User: The target is a Tetratrico peptide repeat group 5 domain-containing protein from Bacillales.

Target sequence: MNTKSNFRERLNKAIALREDGRAKQDMAILKEARDLLLNMSKDHPDNAEINYQIGIAYDNSGLNNKAIPYYVKSIDQGLSGSDLQRCLFGLKACSAPLSIRIFACGGFST

Starting nanobody sequence: QVQLQESGGGLVQPGGSLRLSCAASGSTSSILLTGWYRQDPGKGRELVALILSSGKTSYAGSVKGRFTISRDNAKNTVYLEMSSLKPEDTAVYYCNALVQIGEDEYIMFWGQGTQVTVSS

Reply: Every structure and binding outcome here is a computational prediction, not an experimental measurement.

User: Numbering each chain sequentially, the binder's I107 in CDR3 just grazes target S95. What's I107Q likely to do to binding?

Reply: Likely nothing. Q107 makes no lasting contact, while binder R45 gains a backbone hydrogen bond to target K92. The isoleucine seems to contribute little, and the parent sequence stays as it is.

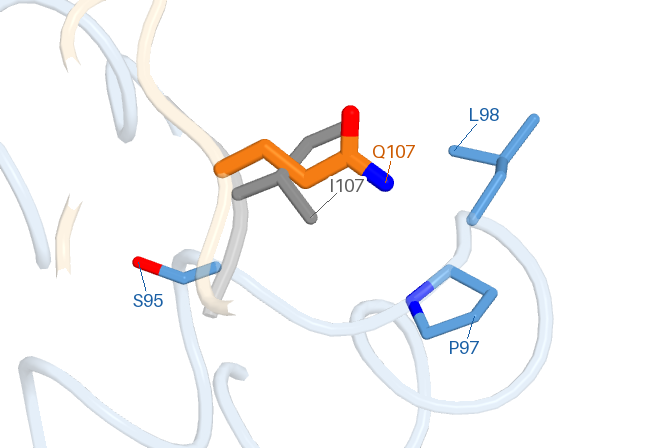
I107Q near target S95, P97 and L98, with the old side chain gray, the new one orange and target residues blue. Here and below, any dashes link polar atoms that lie close in one sampled model; the description keeps to bonds found in a majority of the models.

User: D104 in CDR3 has a salt bridge with target K66 and a backbone hydrogen bond to target N65. Does D104P weaken the interaction?

Reply: No, the predicted interaction is essentially unaffected. Proline loses the salt bridge but keeps the hydrogen bond and rests against N65, which may compensate. The edit isn't kept.

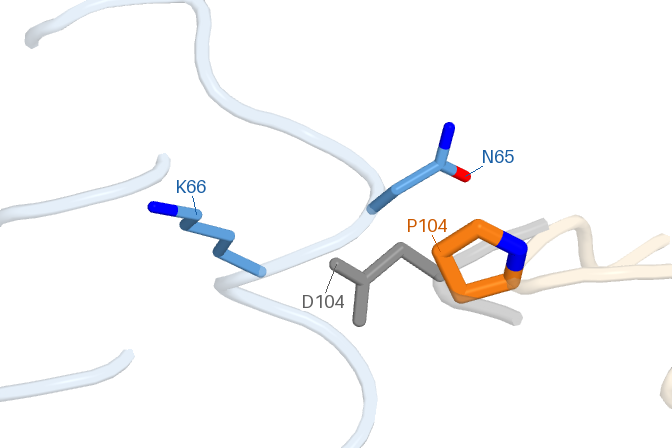
D104P beside target N65 and K66.

User: L33 in CDR1 brushes target V72, I75 and L91, and I107 brushes target S95. Would L33Q+I107R be a step backward?

Reply: Yes, predicted binding worsens greatly, and no reliable bound arrangement emerges. A polar glutamine may suit that hydrophobic patch poorly, but neither edit is tested alone.

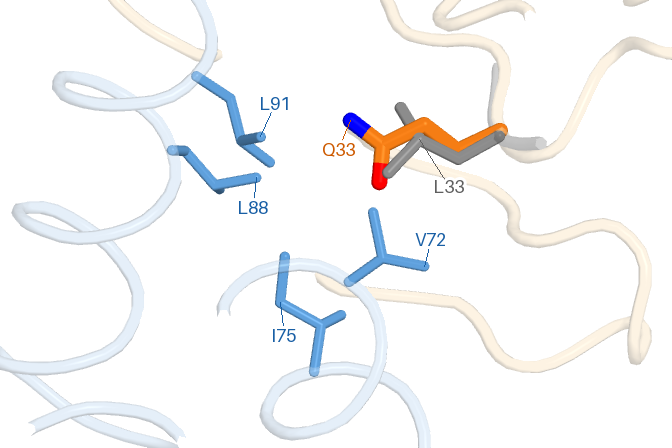
L33Q with target V72, I75, L88 and L91.

User: L52 in CDR2 lies against target I75 and D76, while L98 in CDR3 lightly touches target I68, V72, L91 and S95. Would L52F+L98F disrupt binding?

Reply: Yes, modelled binding is severely disrupted, leaving the binder's placement uncertain. One or both aromatic rings may be too bulky for the space the leucines occupy.

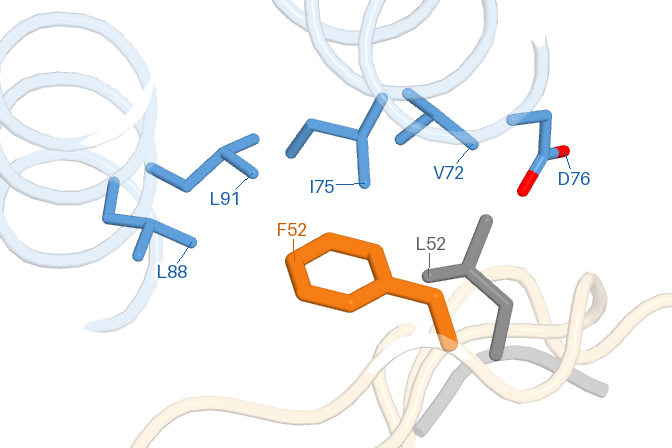
L52F with target V72, I75, D76, L88 and L91.

User: L32 in CDR1 skims target V72, which binder L98 also reaches. Tell me if L32I+L98I compromises binding.

Reply: Yes, it's predicted to be badly compromised, with no dependable complex. Both edits preserve hydrophobicity but move the branch nearer the backbone, which suggests that shape matters at one or both sites.

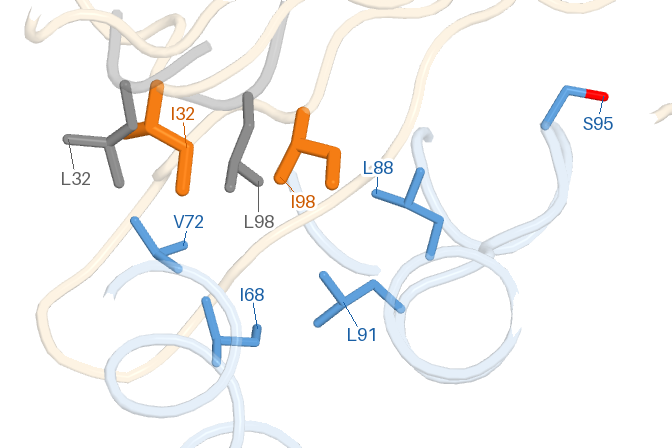
L32I+L98I with target I68, V72, L88, L91 and S95.

User: S58 in CDR2 makes only glancing contact with target L84. Which direction does binding move with S58K?

Reply: Upward, in the prediction. K58 hydrogen-bonds to the backbone of L79 in a target loop, probably because lysine reaches farther than serine. Binder K56 also gains a salt bridge with target D76 and a hydrogen bond to its backbone. This design becomes the parent sequence.

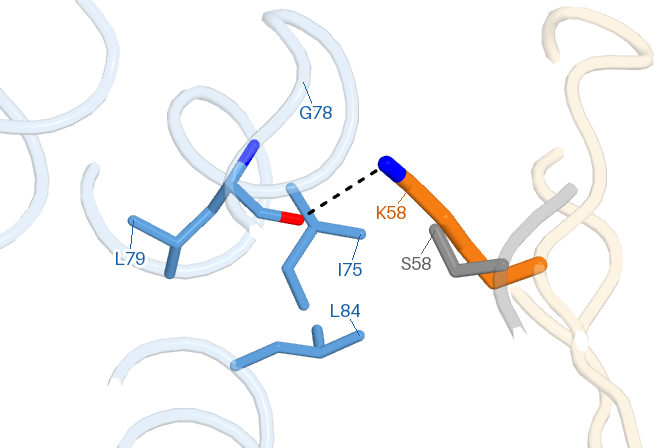
S58K with target I75, G78, L79 and L84.

User: Back to binder L32 and L98, with their light contacts around target V72. What's L32V+L98I likely to do to binding?

Reply: Likely diminish it sharply. The design finds no convincing position on the target. Valine also branches close to the backbone, though the shared L98I could account for both this result and that of L32I+L98I.

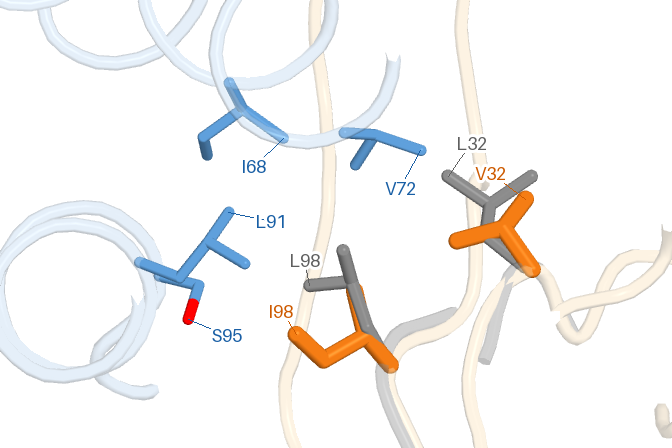
L32V+L98I laid onto the parent sequence's pose, with target I68, V72, L91 and S95.

User: S54 in CDR2 hydrogen-bonds to target D76, and I107 grazes target S95. Does S54W+I107V weaken the interaction?

Reply: Yes, it weakens the predicted interaction. W54 still hydrogen-bonds to D76 and also presses against it, and V107 still grazes S95. However, binder L52 loses its packing with target I75, and binder K56 its salt bridge with D76. The large ring may unsettle its neighbors, although the valine's share can't be separated out.

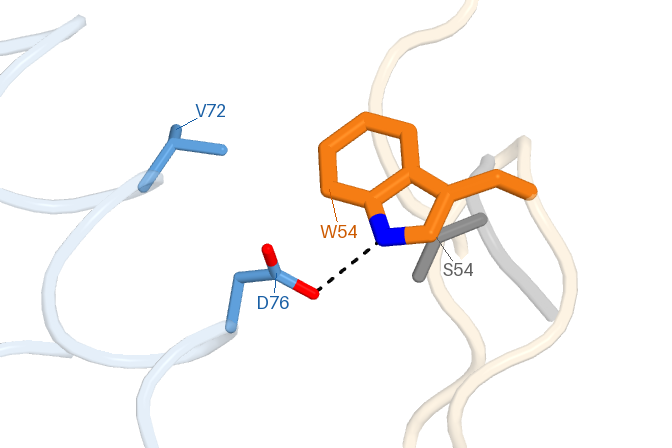
S54W beside target V72 and D76.

User: Would S54Y alone, replacing that same hydrogen-bonding serine, be a step backward?

Reply: Yes, computed binding is far worse. Y54 holds no stable contact, and the salt bridge from binder K56 to target D76 disappears again. Both aromatic replacements suggest that a small residue here leaves room for that charge pair.

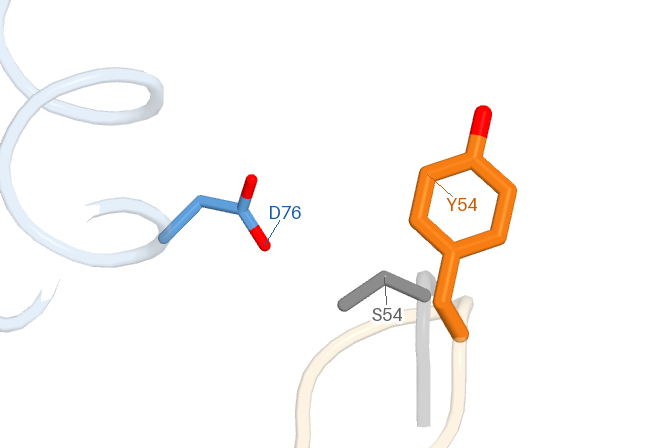
S54Y with target D76.

User: Binder L98 sits at the edge of contact with target I68, V72, L91 and S95. Would L98F by itself disrupt binding?

Reply: Yes, it's expected to disrupt binding severely, and no trustworthy pose remains. This edit does damage without L52F, perhaps because a rigid ring can't fit against these helical residues.

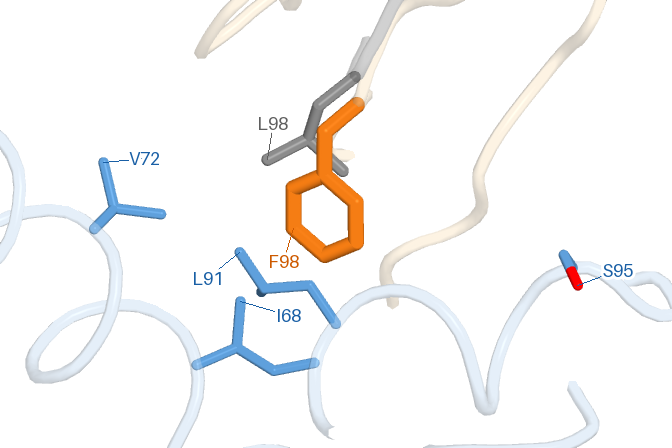
L98F with target I68, V72, L91 and S95.

User: Tell me if L98I alone, facing those same four target residues, compromises binding.

Reply: Yes, predicted binding is heavily compromised, again without a settled pose. Isoleucine matches leucine in size, so its branching is the likely problem. L98I could therefore explain both designs that change binder L32, leaving the effect of those L32 edits unknown.

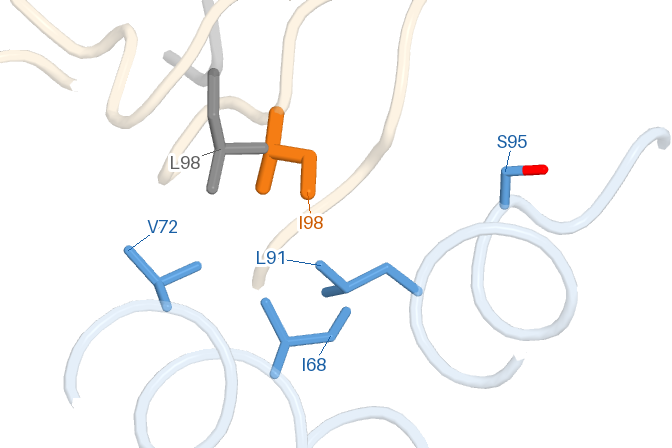
L98I with target I68, V72, L91 and S95.

User: Binder L52 rests on target I75 and D76. Which direction does binding move with L52W?

Reply: Steeply downward, as modelled. The binder can't be placed with confidence, possibly because tryptophan crowds the spot where CDR2 meets the target helix.

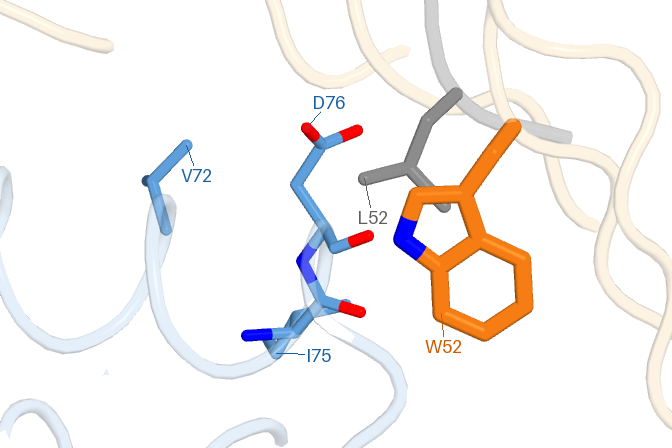
L52W with target V72, I75 and D76.

User: Y106 in CDR3 leans on target I68 and P69, and binder L98 brushes the patch that includes I68. What's L98V+Y106H likely to do to binding?

Reply: Likely diminish it greatly, with no well-defined complex. Valine branches like isoleucine, and histidine offers less hydrophobic surface than tyrosine, so either or both could be responsible.

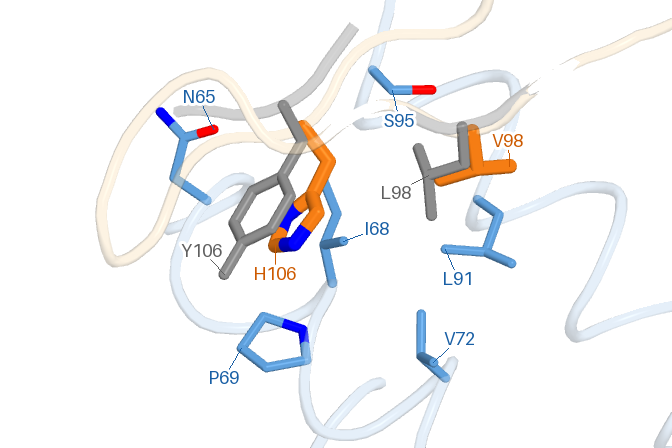
L98V+Y106H laid onto the parent sequence's pose, with target N65, I68, P69, V72, L91 and S95.

User: In the parent sequence, L50 in CDR2 only just reaches target I75 and L88. Does L50K weaken the interaction?

Reply: Yes, the computed interaction is much weaker, and no clear binding mode survives. Placing a charge beside two hydrophobic side chains is probably costly.

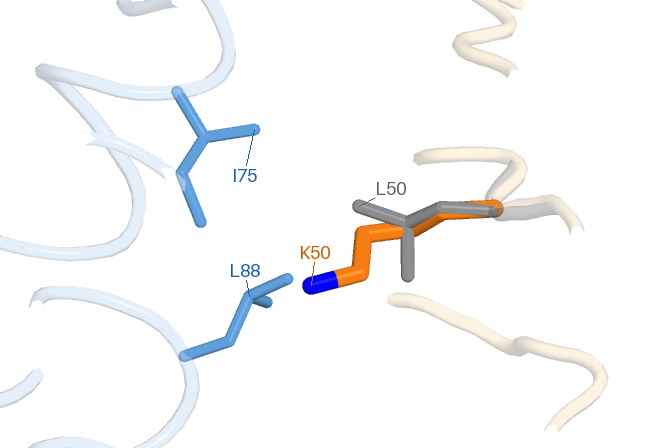
L50K laid onto the parent sequence's pose, with target I75 and L88.

User: T28 and S30 in CDR1 have no consistent contact with the target. Would T28I+S30R be a step backward?

Reply: No, a predicted step forward. Neither I28 nor R30 makes a consistent contact either, so the contacts don't explain the gain, and neither edit can be credited alone. Both join S58K in the parent sequence.

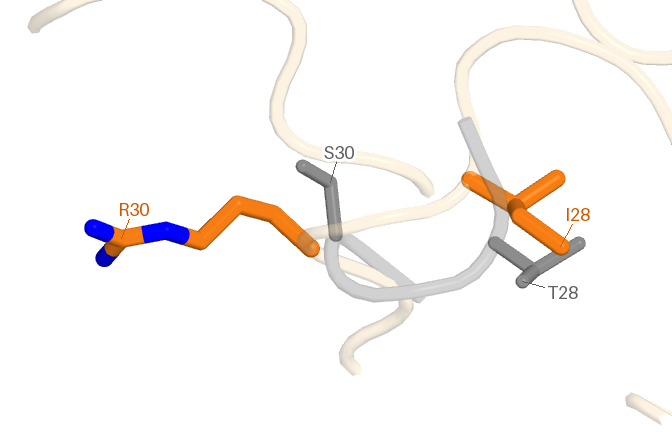
T28I+S30R, with no target residue close enough to be drawn.

User: Binder L52 still sits against target I75 and D76. Would L52G disrupt binding?

Reply: Yes, modelled binding is weakened. G52 has no lasting contact, although binder L33 now packs against I75. Binder K56 loses its packing and salt bridge with D76, and binder Y106 loses a backbone hydrogen bond to target N65. With both glycine and tryptophan faring worse, a medium-sized hydrophobic residue seems to fit best.

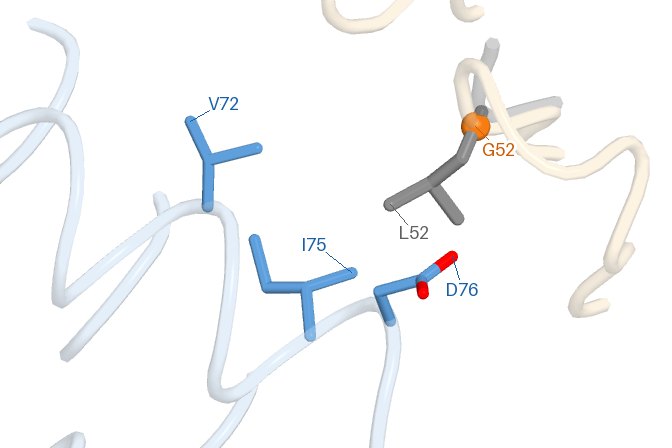
L52G with target V72, I75 and D76.

User: M108 in CDR3 nestles against target L91 and K92, and its backbone hydrogen-bonds to that of target S95. Tell me if M108Q compromises binding.

Reply: Yes, predicted binding is seriously compromised. The binder shifts, Q108 hydrogen-bonds to the backbone of L91 instead, and binder K56 loses its salt bridge with target D76. A polar amide apparently can't replace methionine's nonpolar packing.

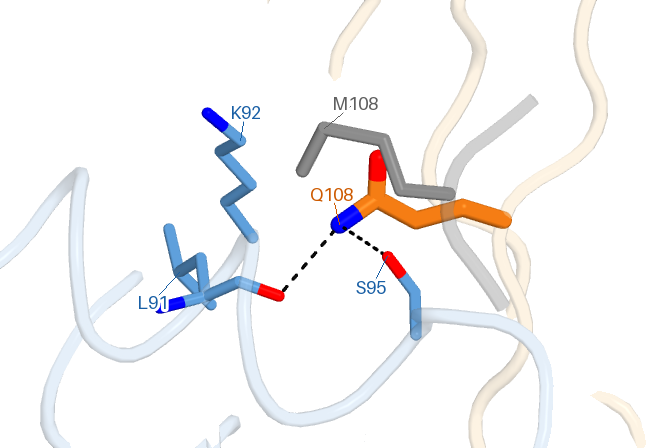
M108Q with target L91, K92 and S95.

User: Which design comes out best overall?

Reply: The one carrying T28I+S30R+S58K. It's predicted to bind far better than the starting nanobody, with moderate confidence in the modelled interface.

Final sequence: QVQLQESGGGLVQPGGSLRLSCAASGSISRILLTGWYRQDPGKGRELVALILSSGKTKYAGSVKGRFTISRDNAKNTVYLEMSSLKPEDTAVYYCNALVQIGEDEYIMFWGQGTQVTVSS

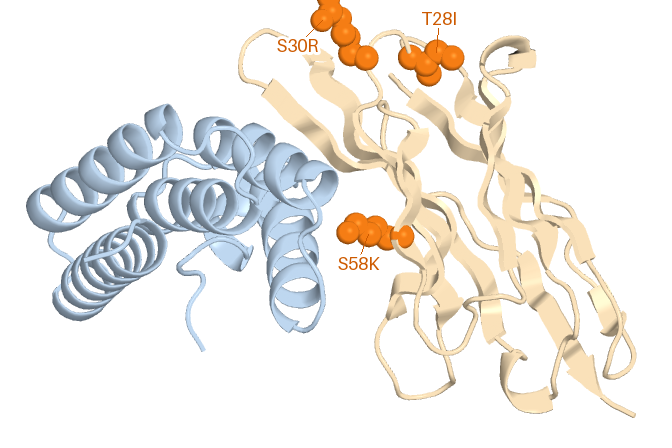
The whole final complex, with the target pale blue, the binder pale orange and the side chains of T28I+S30R+S58K as orange spheres.

User: What does this target want from a binder?

Reply: The predictions favor closely fitted hydrophobic side chains against its helices, supported by polar contacts. Binder L52 meets target I75 and D76, Y106 covers target N65, I68 and P69, M108 lies on target L91 and K92, and framework L47 rests on target L88. Leucine is also favored at binder positions 50 and 98, even though its contacts there are light.

In CDR2, they favor a small hydrogen-bonding residue at 54 and lysine at 56, both engaging target D76, plus lysine at 58 to reach the backbone of target L79. CDR3 adds backbone hydrogen bonds to target N65 and S95. Binder position 104 tolerates proline and 107 tolerates glutamine, while I28 and R30 are favored as a pair for no evident reason.

The predictions argue against aromatic residues at binder position 54, tryptophan or glycine at 52, lysine at 50, glutamine at 108, and phenylalanine or even isoleucine at 98.